Side-chain substitutions in an antibody Fv modelled against a BolA family protein

The starting design was an antibody Fv that took up no reliable pose on its target, a BolA family transcriptional regulator from Pseudomonadota, or possibly one domain of it. Every structure and binding outcome described here came from a model, and none was measured.

Target sequence: MIKVSLQDRIVQGLRDIYTPLFLEVVNDSEQHRGHKGMEGRKMAVGKLETHFTITLVCDAFRNLTRIQRHRHFYDILSKILEKKTYSEIHALSLRLVSPEEFERNL

Starting design: VH: EVKLVESGGGLVQPGGSLKLSCAASGITFNNNFMSWVRQTPEKRLEWVAYIMQNDDDKYYPDTVKGRFTISRDNAKNSLYLQMSSLRSEDTAMYYCARGRPEEPFSFGLDVWGAGTTVTVSS VL: DIQMTQSPSSLSASLGGKVTITCKASQDIKNYLAWYQHKPGKGPRLLIQYASKLAPDIPSRFTGSGSGRDYSFSISNLEPEDIAIYYCLQFWDSSTFGGGTQLEIK

This is the structural model for those sequences.
């Protein structure tokens, strides 16, 4: 059985719900592993998936304010993931834009 | 057990400045959002600032935009409100509050402090 | 800007009775509505979130309902501890509180 990473679950779930023009999900967790988890203890072997940078471009954002986009996104993400898995995410860096905003580099 | 404690309130003249602080304990920072809300002497509640998990996502109503700045220091579990160009209408009890995602998901303000009083008068 | 109209501004009721408070939004707020209890010297207390979801440790005699623009909140089997000011909050776009309802028990 092939293990599905948290990153892969996020990618697939967002594609299914938003049908995005563009979606990029980057796992930034390795950049944070050395700063906090190495203060006198070895990290256990395994994939760390706690920090993500996400760019999501979709039609659904055309009629939403920036606050509404963020609230909608977090609501959807928590439905994609179980509550326990969702709580393992420590930080998200989000760019949630319409296709028109993306073309204007906004 | 999450606890929020505001400080930094006081008496200030119109046009003055004041910085409020909110110390959090027992809080988990996984996707927690923070707000400042004030209660006027007329007992109306007004949102005055909102910040997501990082300093880049800050929001204000038009009544305070350009005068108030929300910020956070996640290493110190602290939230701040820098207020400038204060007016008599800013007189209120100021609360800090936490919002977090839940299933089924909404971001209500579920933990509040007891507040700190700001009085702006001549 | 989403306006919230809360009614009534004050209520008087008997112990053991039932009261209902309403909030009307100026536009659809997608059930992103909460109800709060506020007593002097304390911060507001979350009672109901997402229109009808009871907050942790809140008795079931507090109820919420509604959708779209029209929302209701009820307290049954009134107790002396229920004397407070009650507020609705929309959090679909920004945050807007209703004007409050002062509950008294005679």
């Amino acid at each position: 059985m092939i293990k599905v990473s948290l990153q892969d679950r996020i990618v697939q779930g967002l594609r299914d719900i938003y049908t995005p023009l563009f979606l990029e999900v980057v796992n930034d967790s390795e950049q944070h592993r050395g700063h906090k988890g190495m203060e006198g203890r070895k990290m256990a072997v395994g994939k760390l998936e706690t920090h993500f940078t996400i760019t999501l471009v979709c039609d659904a954002f055309r009629n939403l304010t920036r606050i509404q986009r963020h609230r909608h996104f977090y609501d959807i993400l928590s439905k994609i993931l179980e509550k326990k898995t969702y709580s393992e995410i420590h930080a998200l860096s989000l760019r949630l834009v319409s296709p028109e905003e993306f073309e204007r580099n906004l | 057990e999450v606890k929020l404690v505001e400080s930094g309130g006081g008496l200030v003249q119109p046009g003055g400045s004041l910085k409020l602080s909110c110390a959090a304990s027992g809080i988990t920072f996984n996707n927690n959002f923070m707000s400042w809300v004030r209660q006027t002497p007329e007992k109306r509640l007004e949102w005055v600032a909102y910040i997501m998990q990082n300093d880049d996502d800050k929001y204000y109503p038009d009544t305070v935009k350009g005068r108030f700045t929300i910020s956070r220091d996640n290493a110190k579990n602290s939230l701040y409100l820098q207020m400038s160009s204060l007016r008599s209408e800013d007189t209120a009890m100021y609360y800090c509050a936490r919002g977090r995602p839940e299933e089924p998901f909404s971001f209500g303000l579920d933990v509040w402090g007891a507040g700190t009083t700001v009085t702006v008068s001549s | 800007d989403i306006q919230m109209t809360q009614s009534p501004s004050s209520l008087s009721a008997s112990l053991g009775g039932k009261v209902t408070i309403t909030c009307k939004a100026s536009q659809d707020i997608k059930n992103y509505l909460a109800w709060y209890q506020h007593k002097p010297g304390k911060g507001p207390r979350l009672l109901i979130q997402y229109a009808s979801k009871l907050a942790p440790d809140i008795p079931s005699r507090f109820t919420g309902s509604g959708s779209g623009r029209d929302y209701s909140f009820s307290i049954s089997n009134l107790e002396p501890e229920d004397i407070a000011i009650y507020y609705c909050l929309q959090f679909w776009d920004s945050s807007t509180f209703g004007g409050g309802t002062q509950l008294e028990i005679k």

Binder residues are prefixed H: or L: for the heavy or light chain, and unprefixed residues belong to the target. Numbering is sequential along each chain. Each variant was compared with the parent sequence, the best design up to that point.

The first variant had glutamine in place of H:Phe107 in CDR-H3 and tyrosine in place of L:Phe91 in CDR-L3. Predicted binding improved, and both were carried forward. The Fv now settled against a largely helical surface. H:Gln107 packed on Arg71 and hydrogen-bonded to its backbone and to Asp75, while L:Tyr91 made a backbone hydrogen bond to Arg71. The two contributions could not be separated.

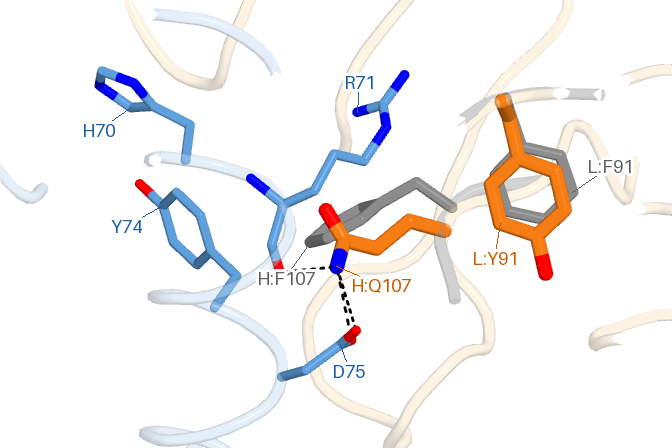
Glutamine at H:107 and tyrosine at L:91 beside Arg71 and Asp75, with old side chains gray, new ones orange and target residues blue. Here and below, any dashes link polar atoms that lie close in one sampled model; the description keeps to bonds found in a majority of the models.

With leucine in place of L:Asp93 in CDR-L3, predicted affinity fell sharply. The aspartate had hydrogen-bonded to Thr65 and packed on Thr65 and Gln68. Leucine cannot form side-chain hydrogen bonds, which may explain why no reliable pose remained.

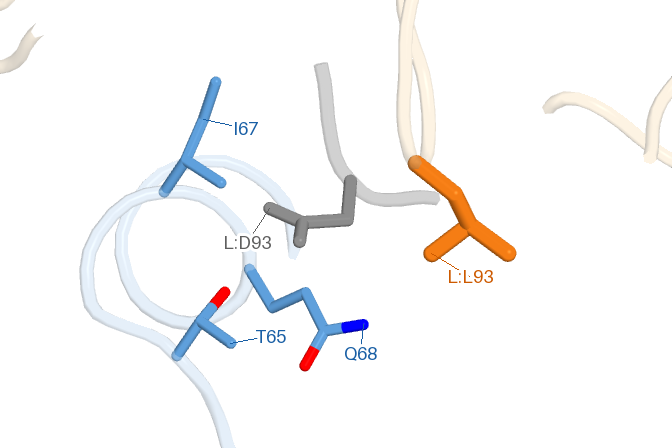
Leucine at L:93 with Thr65, Ile67 and Gln68.

Carrying leucine in place of H:Phe105 in CDR-H3 and arginine in place of L:Asp93, the binder was expected to bind far more weakly. The phenylalanine had lain against Asp75 and Lys79, its backbone bonded to Asp75. The pose again became uncertain. Either substitution could have been responsible, although the previous variant cast suspicion on losing the aspartate.

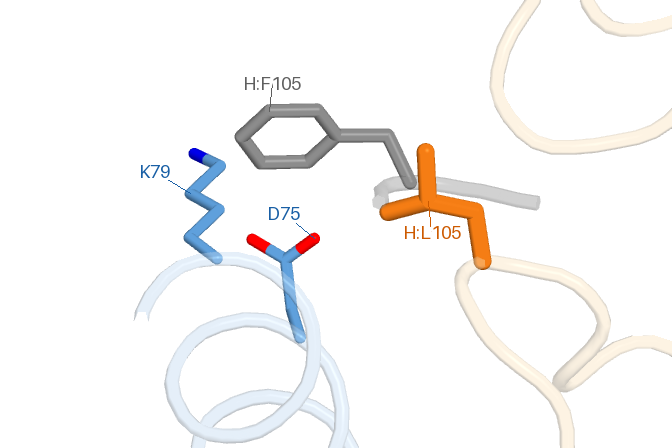
Leucine at H:105 with Asp75 and Lys79.

Introducing aspartate in place of H:Gln107 impaired modelled binding. It formed a salt bridge with Arg71 but gave up the hydrogen bonds to the Arg71 backbone and Asp75, and H:Phe105 and L:Tyr32 also lost contacts with Asp75. A glutamine amide can both donate and accept hydrogen bonds, whereas the carboxylate probably sat poorly near another acid.

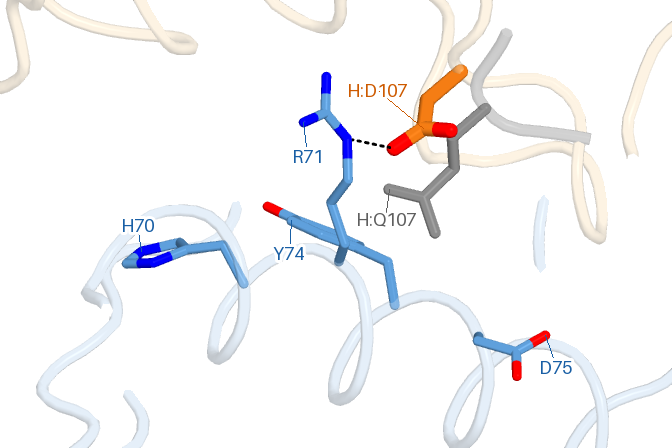
Aspartate at H:107 with Arg71 and Asp75.

After lysine was put in place of H:Phe33 in CDR-H1 and methionine in place of H:Tyr59 in CDR-H2, computed binding was greatly reduced. H:Phe33 had packed on Tyr74, while H:Tyr59 had hydrogen-bonded to Arg66 and rested on Arg66 and Ile67. Without the two rings no dependable pose emerged, and neither substitution could be singled out.

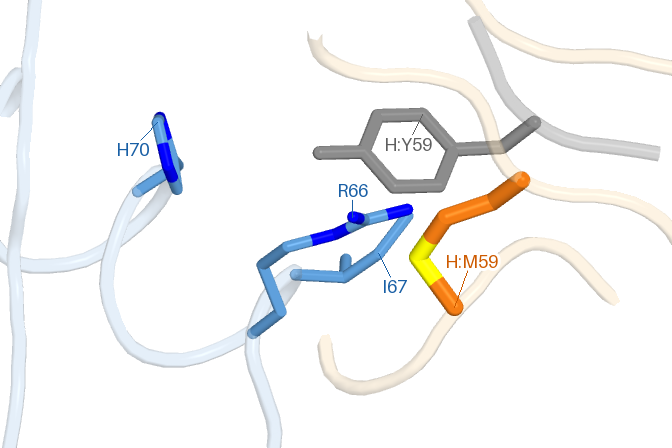
Methionine at H:59 with Arg66, Ile67 and His70.

Arginine in place of H:Phe105 yielded a binder predicted to grip about as firmly as the parent sequence, which was retained. Packing on Asp75 and Lys79 gave way to a salt bridge with Asp75, but the positive charge lay close to Lys79. Attraction and repulsion may have roughly cancelled amid several other shifts in contacts.

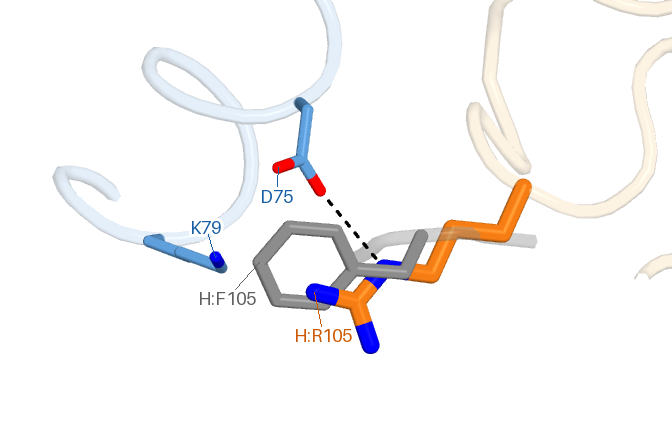
Arginine at H:105 with Asp75 and Lys79.

For asparagine in place of H:Pro104 in CDR-H3, the binding prediction was essentially unchanged, and proline stayed. Packing on Ser78 and Lys79 was exchanged for a backbone hydrogen bond to Ser78, apparently an even trade.

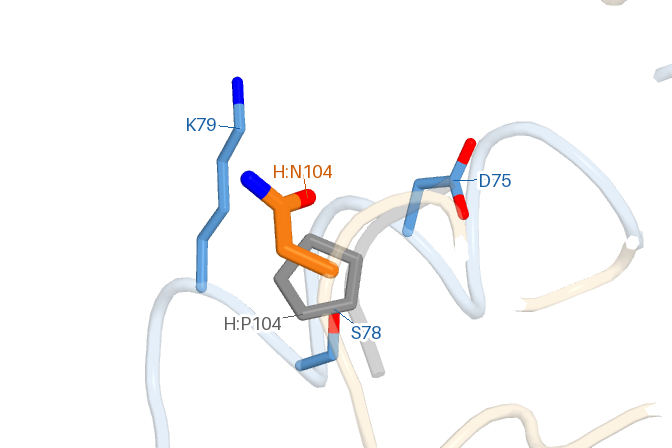
Asparagine at H:104 with Ser78 and Lys79.

With isoleucine in place of H:Phe33, computed affinity moved downward. The packing on Tyr74 vanished, and isoleucine found no lasting contact. Around Arg71, L:Ser94 gained a backbone hydrogen bond and L:Trp92 lost its packing. As with the earlier lysine, the result suggested that Tyr74 was better met by a broad, flat ring.

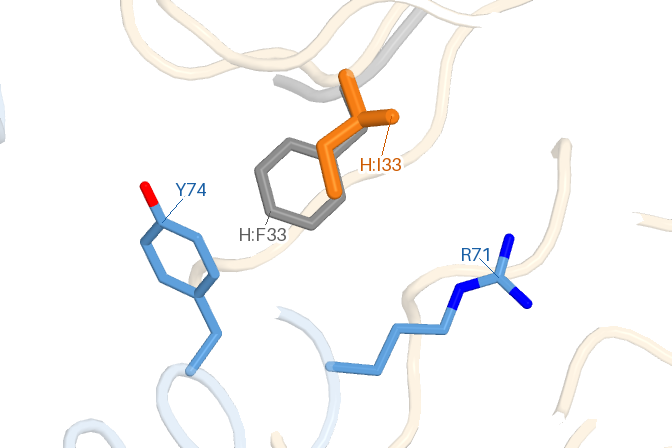
Isoleucine at H:33 with Arg71 and Tyr74.

Given phenylalanine in place of H:Tyr59, affinity was expected to hold roughly steady, and tyrosine was kept. The ring still packed on Ile67, although the Arg66 contacts and the packing of L:Trp92 on Arg71 disappeared. The hydroxyl therefore seemed dispensable.

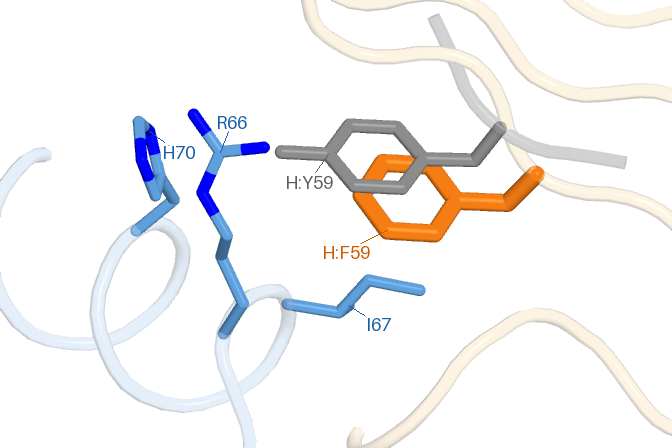
Phenylalanine at H:59 with Arg66 and Ile67.

Serine, when introduced in place of L:Trp92 in CDR-L3, impaired predicted binding. The large indole had spanned Leu64, Gln68 and Arg71. Serine presumably could not cover that surface, and the pose was no longer well defined.

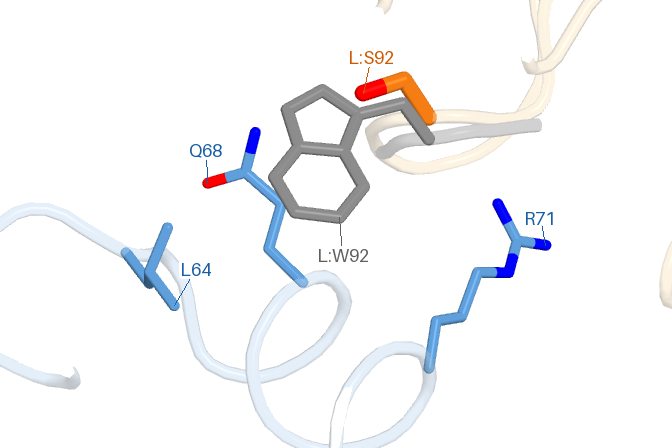
Serine at L:92 with Leu64, Gln68 and Arg71.

Modelled binding improved with glutamine in place of H:Asn31 in CDR-H1, and this variant became the parent sequence. Asparagine had only brushed Ser87, Ile89 and His90. Glutamine hydrogen-bonded to the backbones of Ser87 and Ile89, probably because its extra methylene brought the amide within reach. Elsewhere, L:Tyr32 and L:Tyr91 gained packing on Arg71, while H:Tyr50 lost its own and H:Gln53 ceased packing on Tyr74.

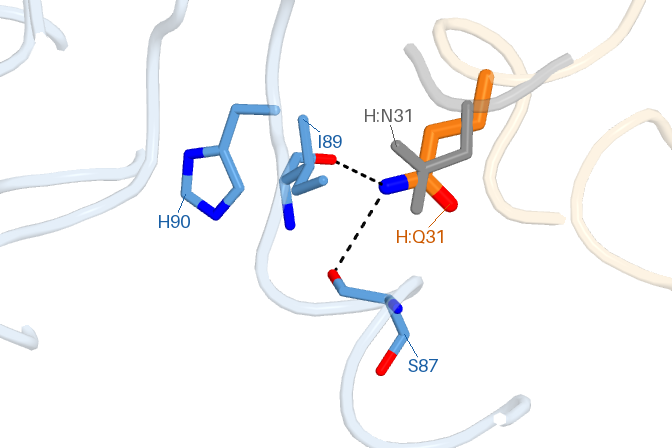
Glutamine at H:31 with Ser87, Ile89 and His90.

Tyrosine in place of H:Pro101 in CDR-H3 gave a computed grip much like that of the parent sequence and was not adopted. Both residues packed on Tyr74. H:Tyr50 regained packing on Arg71, but H:Phe33 lost Tyr74 and H:Gln31 lost its Ser87 bond, so the larger ring seemed merely to redistribute contacts.

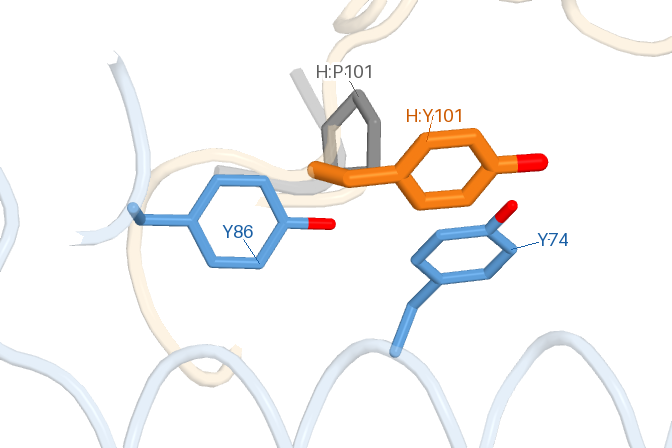
Tyrosine at H:101 with Tyr74 and Tyr86.

For asparagine in place of L:Tyr32 in CDR-L1, the prediction was much weaker binding. The tyrosine had packed on Arg71 and Asp75 and hydrogen-bonded to Asp75. Asparagine, though polar, probably lacked the reach and surface to do both, and no convincing pose survived.

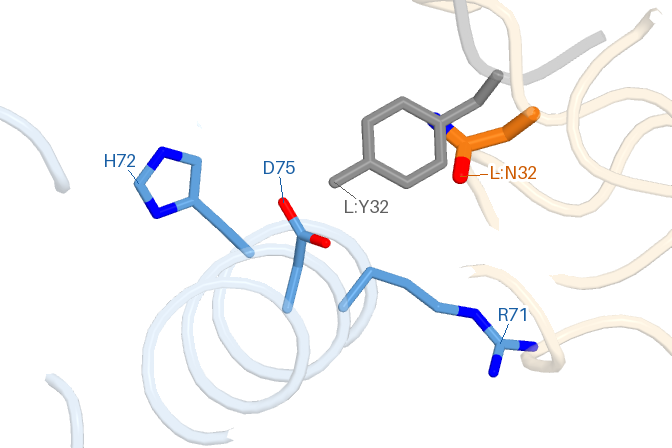
Asparagine at L:32 with Arg71, His72 and Asp75.

With aspartate in place of L:Tyr32, predicted affinity also dropped steeply. The pose was again unresolved, despite a charge that might have attracted Arg71. Since neutral and acidic replacements fared alike, loss of the long aromatic side chain was the likelier cause than repulsion from Asp75.

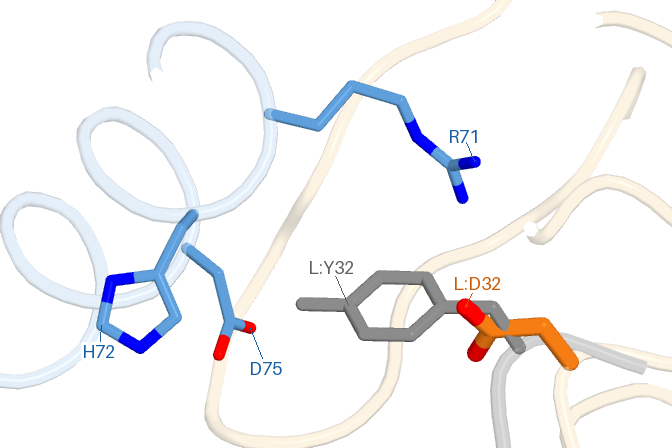
Aspartate at L:32 with Arg71, His72 and Asp75.

Carrying tyrosine in place of H:Ser106 in CDR-H3, the binder was expected to lose much of its affinity. Serine had only grazed Asp75, and tyrosine made no persistent contact. H:Pro104 slipped off Lys79, H:Gln31 exchanged its Ser87 backbone bond for one to His90, and H:Tyr50 gained packing on Ile67. The added bulk may have disturbed the loop, but these shifts hardly explained so large a loss.

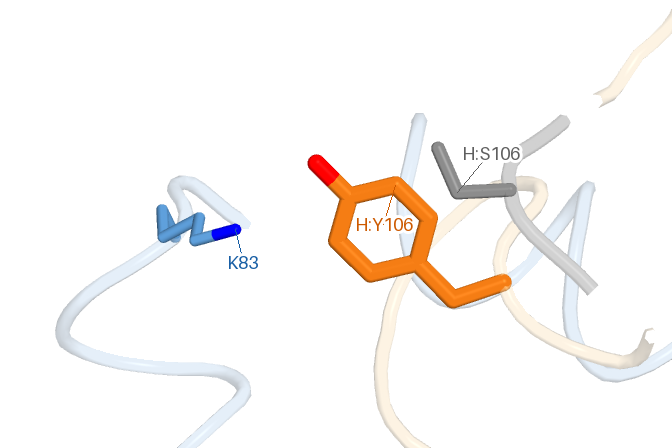
Tyrosine at H:106 with Lys83.

Introducing phenylalanine in place of H:Gln53 in CDR-H2 weakened modelled binding. A hydrogen bond to Tyr74 was replaced by packing, and L:Trp92 lost contact with Arg71. From this position, Tyr74 appeared better served by a polar partner than by another ring.

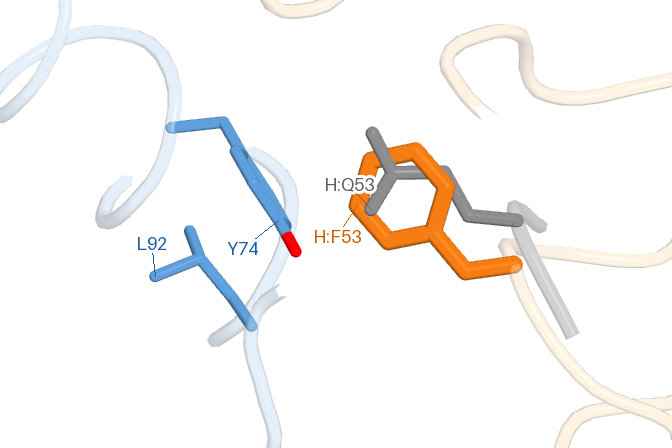
Phenylalanine at H:53 with Tyr74 and Leu92.

Computed binding was stronger with arginine in place of L:Ser94 in CDR-L3, and the substitution entered the parent sequence. Serine had lightly touched Ile67 and Arg71, arginine only skimmed Ile67, and H:Glu103 stopped packing on Lys83. The contacts did not explain the gain.

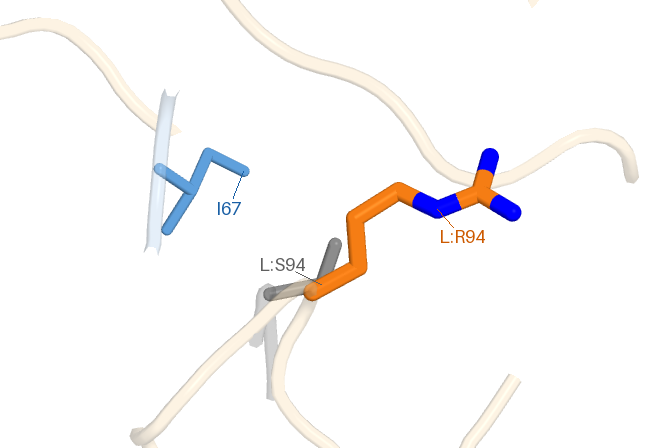
Arginine at L:94 with Ile67.

Tyrosine in place of H:Gln107 yielded a binder predicted to grip far less firmly. It kept the packing on Arg71 and the bond to its backbone, but lost glutamine's hydrogen bonds to the Arg71 side chain and Asp75. L:Trp92 gained packing on Leu64, while H:Pro101 lost its bond to Ser78 and L:Asp93 its bond to Gln68. Like aspartate, tyrosine engaged Arg71 without Asp75, suggesting that bridging the two mattered.

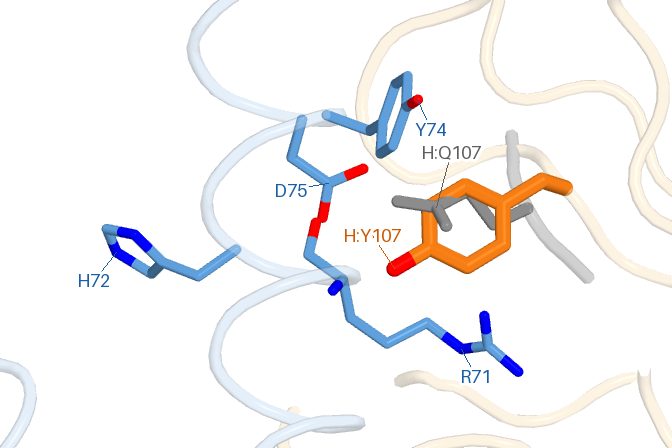
Tyrosine at H:107 with Arg71 and Asp75.

The best design overall combined H:Gln31, H:Gln107, L:Tyr91 and L:Arg94. Its predicted binding was far better than that of the starting design, although the interface was modelled with only moderate confidence.

Final design: VH: EVKLVESGGGLVQPGGSLKLSCAASGITFNQNFMSWVRQTPEKRLEWVAYIMQNDDDKYYPDTVKGRFTISRDNAKNSLYLQMSSLRSEDTAMYYCARGRPEEPFSQGLDVWGAGTTVTVSS VL: DIQMTQSPSSLSASLGGKVTITCKASQDIKNYLAWYQHKPGKGPRLLIQYASKLAPDIPSRFTGSGSGRDYSFSISNLEPEDIAIYYCLQYWDRSTFGGGTQLEIK

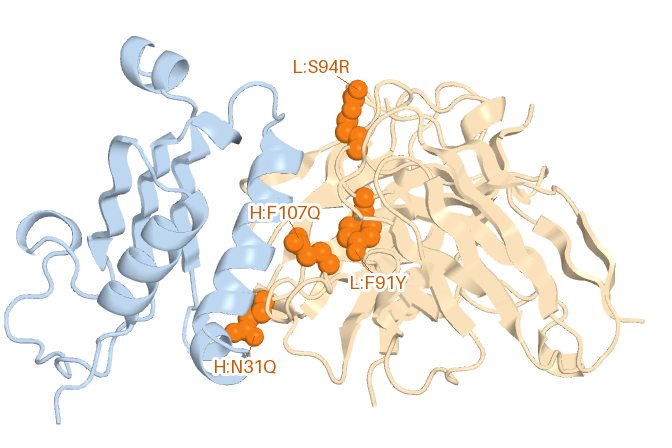
The whole final complex, with the target pale blue, the binder pale orange and side chains that differ from the start as orange spheres.

The predictions favored an interface centered on the target's Arg71, Tyr74 and Asp75. Arg71 and Asp75 were best met by a neutral amide at H:107 and a tyrosine at L:32, supported by L:Tyr91 and the large ring of L:Trp92. Tyr74 favored an aromatic ring at H:33 and a polar side chain at H:53. At the edges, the models preferred aspartate at L:93 against Thr65 and Gln68, an amide at H:31 long enough to reach the Ser87 backbone and, for unclear reasons, arginine at L:94. Positions H:59, H:101, H:104 and H:105 each tolerated an alternative without gain. The predictions argued against removing the rings at L:32, L:92 and H:33, replacing the acid at L:93, adding bulk at H:106, or placing an acid or a ring at H:107.